User: An arginine on a helix sits amid the site this nanobody covers on a stress-response A/B barrel domain-containing protein from Myxococcia.

Target: MIERIVLFKLKEEHCNDAARAEFAERTRNDLGALKGVRSVSVGVPADEASEASWDISIVVRFDSMDDVRRYISDPEHRAYVDGYAAPRIEVRKAWNFEV

Starting nanobody: QVQLVETGGGLVQPGGSLRLSCAASGFRFDFATMGWARQVPGKGLEWVSYIYDEDFTEYQDSVKGRFTISRDNAKSTVYLQMNSLKPEDTAVYYCATIRYDVARGRLTASWGQGTQVTVSS

Structure prediction before any mutation:
């Protein structure tokens, strides 16, 4: 089992409650439908200190690293990244953990 | 404006090595899928290797174990290390970035000018 954790800092024009909520909902919908995704959880900051740090959290689960590789290259995942996420993101950090 | 500039081509003997570089500008490099393709004389254009935005890689079977694609996001540069070169690797090598084109609803490529690699005695 692989747990992939992603954090986004959004561009300044998107650092507000409405934009974070829209981003989070779009992310849940787009990533939740992808092949090999066992589960997806998308969060927004719960307090002011967290807002100062990161705007979006994503936890995605897969059976294996092979599934992660297929997910990264999936045209529908590329559509989300290139068409939606990348234009709105200042910083991304991502990690893959065995769980 | 997307710009891709390849360097590092040349003449090399069979069994030799070359390292190609591709300097990129005009797009968000750290999120981009980068790749190399080649135009072999008498054949069509063929993909050689891809590297995705998290350093996952794919290779054409004929170059696996001999070629290594890599990237340096700080320099906006992608590389192709070519070892154990054979005469059949002779081609013009093109750098590419592959992105999802929202207007067309599909993946599209932008290309560099190409660099010649010649493997000959």
């Amino acid at each position: 089992m692989i747990e992939r954790i992603v954090l986004f800092k959004l561009k300044e024009e998107h650092c507000n409650d409405a934009a974070r909520a829209e981003f989070a909902e779009r992310t849940r919908n787009d990533l939740g439908a992808l092949k090999g995704v066992r589960s997806v959880s998308v969060g927004v900051p719960a307090d002011e200190a967290s807002e100062a740090s990161w705007d979006i959290s994503i936890v995605v689960r897969f059976d294996s690293m092979d599934d992660v590789r297929r997910y990264i290259s999936d045209p529908e995942h590329r559509a989300y990244v290139d068409g939606y996420a990348a234009p709105r993101i200042e910083v991304r950090k991502a990690w893959n953990f065995e769980v | 404006q997307v710009q891709l500039v390849e360097t590092g081509g040349g003449l090399v003997q069979p069994g030799g090595s070359l390292r190609l570089s591709c300097a990129a500008s005009g797009f968000r490099f750290d999120f981009a899928t980068m790749g190399w393709a080649r135009q072999v004389p008498g054949k069509g254009l063929e993909w050689v290797s891809y590297i995705y935005d998290e350093d996952f890689t794919e290779y054409q079977d004929s170059v696996k174990g001999r070629f290594t694609i890599s990237r340096d996001n700080a320099k906006s540069t992608v590389y192709l290390q070519m070892n154990s070169l054979k005469p059949e690797d002779t081609a013009v090598y093109y750098c590419a970035t592959i992105r999802y084109d929202v207007a067309r609803g599909r993946l599209t490529a932008s290309w560099g000018q190409g660099t010649q690699v010649t493997v000959s005695s």

How do they meet?

Model: All structures and outcomes here are computed predictions, untested by experiment. Numbering runs sequentially along each chain, without an antibody scheme. That arginine is target R78, contacted by binder F31 in CDR1, D53 in CDR2, and Y100 and L107 in CDR3. This nanobody is the baseline until a variant beats it, and every swap is in the binder.

User: What does Y52→F do in CDR2?

Model: Predicted affinity is about the same. Either ring rests against target I72 and S73, so the hydroxyl seems dispensable.

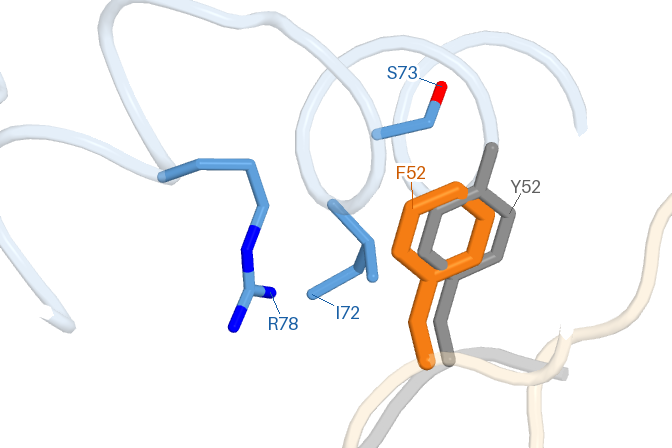
Y52→F beside target I72, S73 and R78, with the old side chain gray, the new orange and the target blue. Each close-up shows one of several predicted models, with close polar atoms joined by dashes; some don't hold up in repeat predictions, and the text doesn't count them.

User: And F31→H?

Model: Computed binding goes down. F31 lies against target V81, A86, I89 and R92, and its backbone hydrogen-bonds to R78. With histidine, the nanobody cannot be placed reliably. A polar ring probably suits this largely hydrophobic patch poorly.

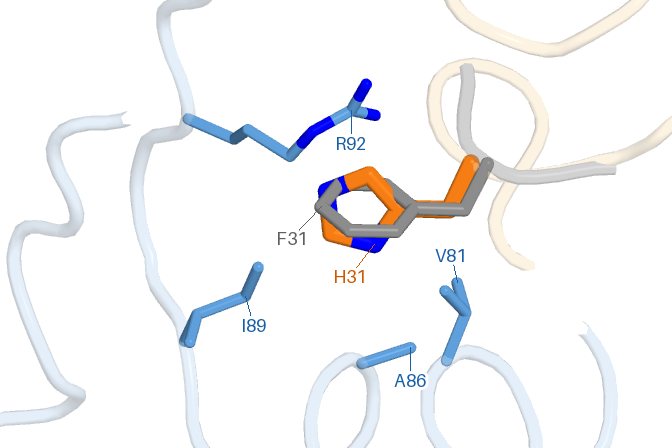
F31→H near target V81, A86, I89 and R92.

User: What about D53→Q with Y100→M?

Model: This variant is a poorer predicted binder. D53's salt bridges to target R78 and R92 give way to a hydrogen bond to R78. M100 keeps tyrosine's backbone bond to target D82 and its packing against R78 and A79, but leans on P75 in place of D82. The lost charge may matter, though neither swap is isolated.

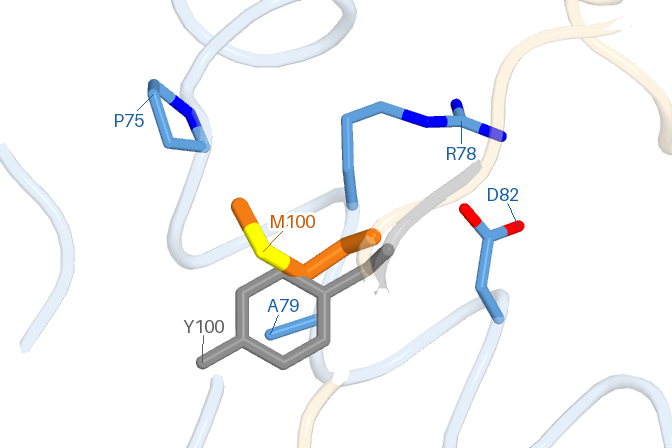
Y100→M near target P75, R78, A79 and D82.

User: R28→Y and F31→N, both in CDR1?

Model: Predicted affinity is lower. R28 originally hydrogen-bonds to the backbone of target I89 and E90, but the variant's placement is too uncertain to trace new contacts. Small, polar asparagine plausibly covers the hydrophobic patch badly, although either swap could be responsible.

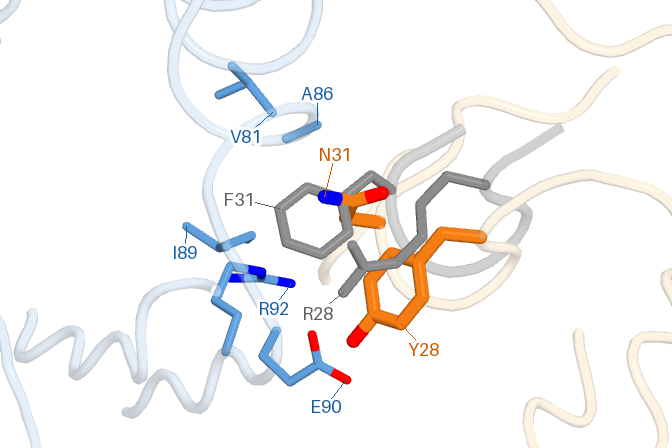
F31→N and R28→Y with target V81, A86, I89, E90 and R92.

User: How does F31→L fare?

Model: Computed binding holds roughly level, so the baseline keeps F31. Leucine retains the contacts except target V81, while binder E54 gains packing against target R4 and I72. An aliphatic side chain appears sufficient here.

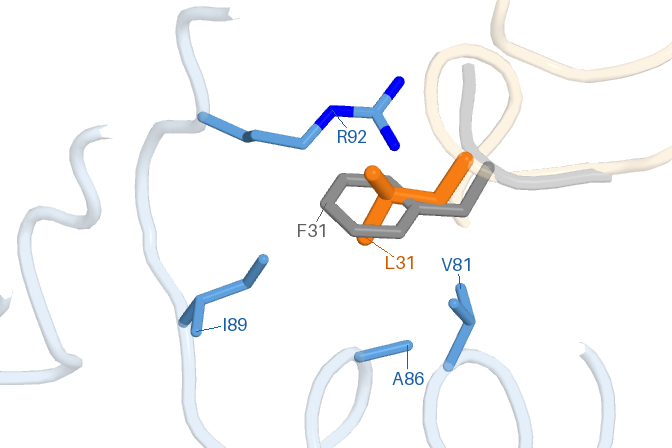
F31→L among target V81, A86, I89 and R92.

User: And F31→L together with F56→Y?

Model: Predicted affinity hardly moves. L31 again loses target V81. In CDR2, F56 touches target M65, V68, R69 and I72; tyrosine gives up V68 and adds a hydrogen bond to target N96, with no evident net benefit.

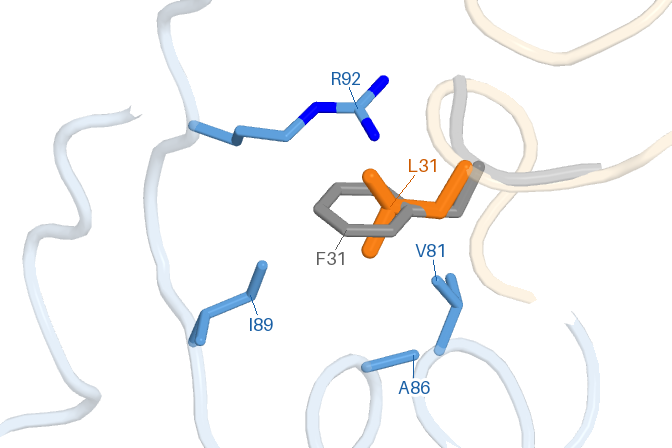
F31→L facing target V81, A86, I89 and R92.

User: What about D30→Y, F31→Y, T33→N and Y100→I?

Model: Computed binding goes down sharply. In the baseline, D30 and T33 only graze target R92 and R78 respectively, while F31 and Y100 pack against the site. The variant has no dependable placement, so contacts cannot identify the cause.

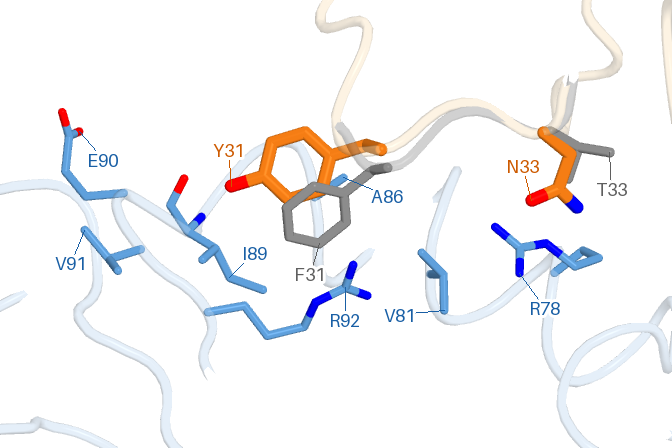
F31→Y and T33→N, overlaid on the baseline's pose, near target R78, V81, A86, I89 and R92.

User: D53→N with Y100→H?

Model: The pair makes a poorer predicted binder. Neutral N53 hydrogen-bonds to target R78 but forfeits the salt bridges. H100 shifts packing from target D82 to P75, keeping the backbone bond, and binder V102 reaches target A79. Suspicion again falls on removing an acid beside arginines, without proof.

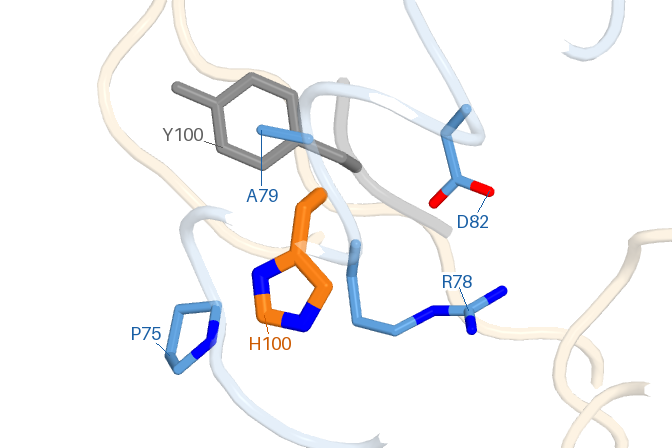
Y100→H beside target P75, R78, A79 and D82.

User: What happens with T33→S and Y100→R?

Model: Predicted affinity is much lower, and no trustworthy arrangement emerges. Tyrosine lies against target R78, so an arginine there might be repelled. Trimming T33, which brushes the same residue, could also contribute.

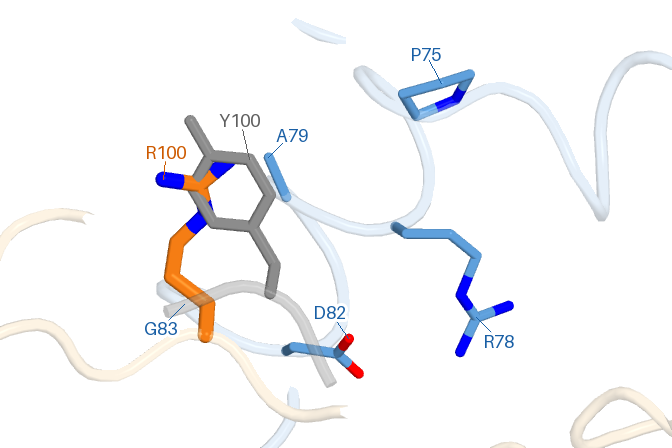
Y100→R with target P75, R78, A79, D82 and G83.

User: And F31→E, Y52→N, F56→R and R99→K?

Model: This is a far poorer predicted binder, with its position on the target unresolved. R99 only skims target D82, but the other swaps replace packed aromatic rings with polar or charged groups. Losing hydrophobic cover around target I72 and I89 is a plausible explanation.

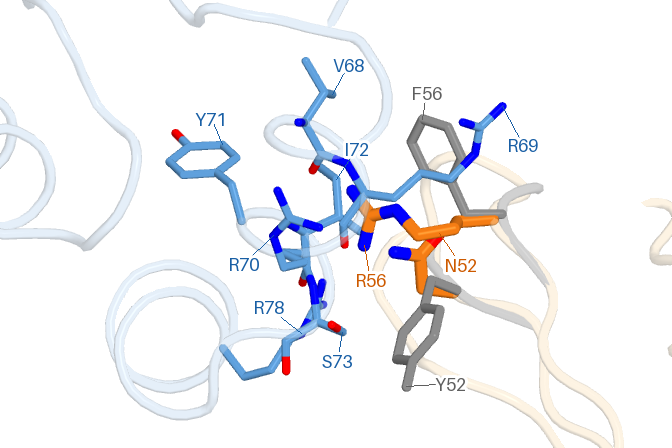
F56→R and Y52→N, overlaid on the baseline's pose, near target V68, R69, I72 and S73.

User: R28→V with Y100→M?

Model: Computed binding goes down. Valine touches target A86 but cannot supply arginine's hydrogen bonds to the I89 and E90 backbone. M100 keeps tyrosine's contacts and adds target P75, while the salt bridge to target R4 passes from binder E54 to D53. The missing hydrogen bonds may be the cost, but methionine is not cleared.

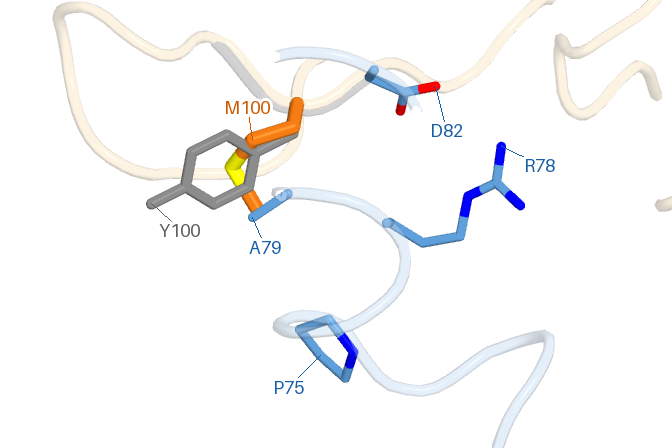
Y100→M alongside target P75, R78, A79 and D82.

User: What does F56→L do alone?

Model: It leaves predicted affinity about unchanged. Leucine keeps target R69 and I72 while letting go of M65 and V68, suggesting that the ring's full reach is unnecessary. The starting nanobody remains the baseline.

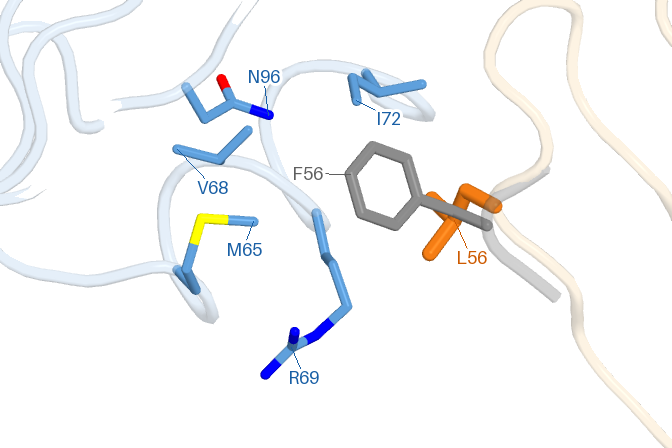
F56→L near target M65, V68, R69, I72 and N96.

User: How about T33→I and I98→S?

Model: Computed binding goes up, and this variant becomes the baseline. In CDR1, isoleucine settles against target R78, which threonine scarcely reaches. In CDR3, I98's glancing contact with target D82 disappears. Hydrophobic packing along the arginine's side chain may explain the gain, but the swaps are not separated.

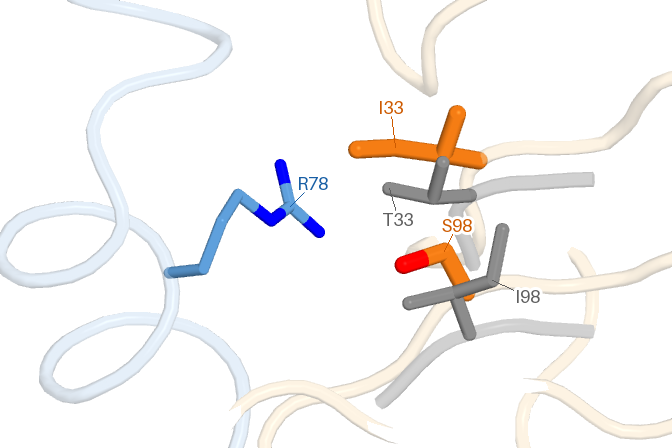
T33→I and I98→S with target R78.

User: From there, F31→L, I33→A, E54→D and A109→V?

Model: Predicted affinity is far lower, so none carries forward. L31 preserves phenylalanine's contacts, and position 109 has no stable contact either way. Alanine loses target R78. The shorter D54 keeps a salt bridge to target R4 and gains a hydrogen bond to N96, but loses R4 packing and the R92 bridge. Binder D53 also loses its R78 bridge, and binder R28 leaves target E90 and the like-charged K11. Reduced support around the target's arginines could be responsible.

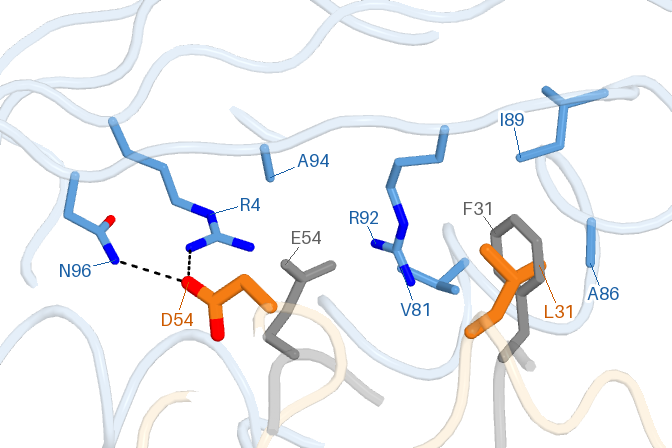
F31→L and E54→D with target R4, V81, A86, I89, R92 and N96.

User: And F31→L alone on this baseline?

Model: It gives a better predicted binder and is kept. Position 31's partners stay the same, but binder I33 gains target I72, and D53 trades its R78 salt bridge for one with target R4. Binder E54 loses its R4 bridge, and R28 its bond to target E90. Since this swap is neutral in the starting nanobody, its benefit seems to depend on I33, S98 or both, perhaps through a small repositioning.

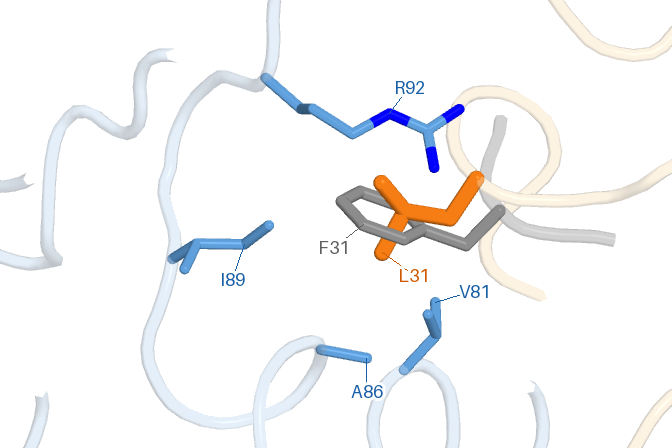
F31→L against target V81, A86, I89 and R92.

User: What about F56→L, Y100→H, R104→E and T108→I?

Model: Predicted affinity is higher, and all these swaps join the baseline. L56 keeps target M65 and R69 but releases V68 and I72. Binder T57 gains a backbone hydrogen bond to target R69, binder E58 packs against that arginine, and I33 reaches target S73. H100 preserves tyrosine's contacts, while CDR3 positions 104 and 108 make no lasting contact before or after. A smaller residue at 56 may let CDR2 settle closer, though no swap can take sole credit.

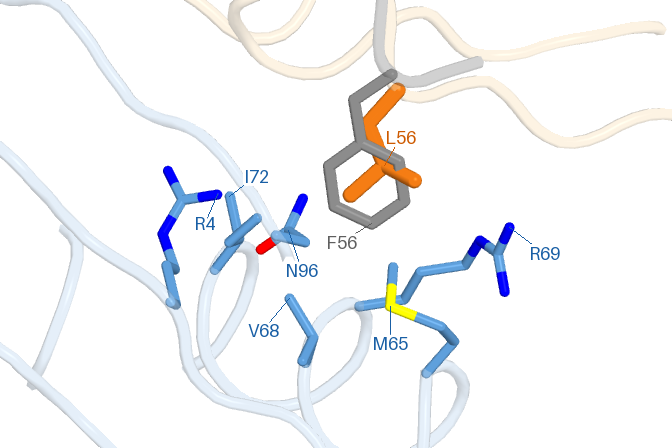
F56→L with target R4, M65, V68, R69, I72 and N96.

User: Which design is best overall?

Model: That latest variant, a far better predicted binder than the start, with a confidently modelled interface. It carries F31→L, T33→I, F56→L, I98→S, Y100→H, R104→E and T108→I.

Final nanobody: QVQLVETGGGLVQPGGSLRLSCAASGFRFDLAIMGWARQVPGKGLEWVSYIYDEDLTEYQDSVKGRFTISRDNAKSTVYLQMNSLKPEDTAVYYCATSRHDVAEGRLIASWGQGTQVTVSS

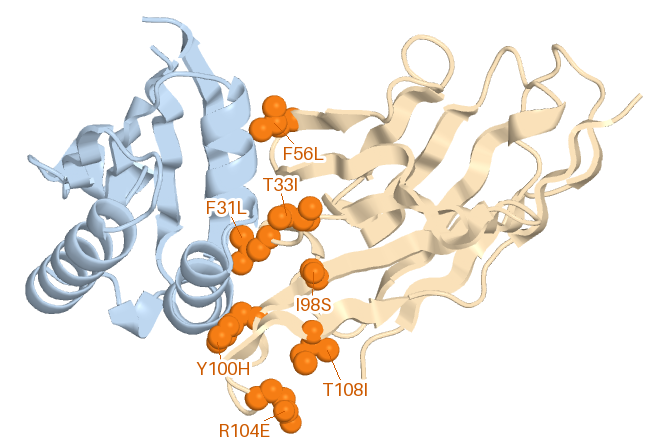
The whole final complex, target pale blue and binder pale orange, with side chains that differ from the start as orange spheres.

User: What does this target want from a binder?

Model: The predictions favor hydrophobic packing with an acid beside the target's arginines. On the binder, that means leucine or phenylalanine at 31 against target V81, A86 and I89, with leucine preferred once I33 and S98 are present. It probably also means isoleucine at 33 against target I72, S73 and R78, aspartate at 53 facing target R4 and R92, and arginine at 28 donating hydrogen bonds to the target backbone.

Binder position 52 accepts tyrosine or phenylalanine, and 56 accepts either of those or leucine beside target R69. Tyrosine or histidine at 100 can cover target R78, A79 and D82.

The predictions disfavor histidine at 31. On the less direct evidence of combined swaps, they also argue against other polar residues there, a neutral residue at 53, small or polar replacements at 33, and arginine at 56 or 100, where the target already presents positive charge.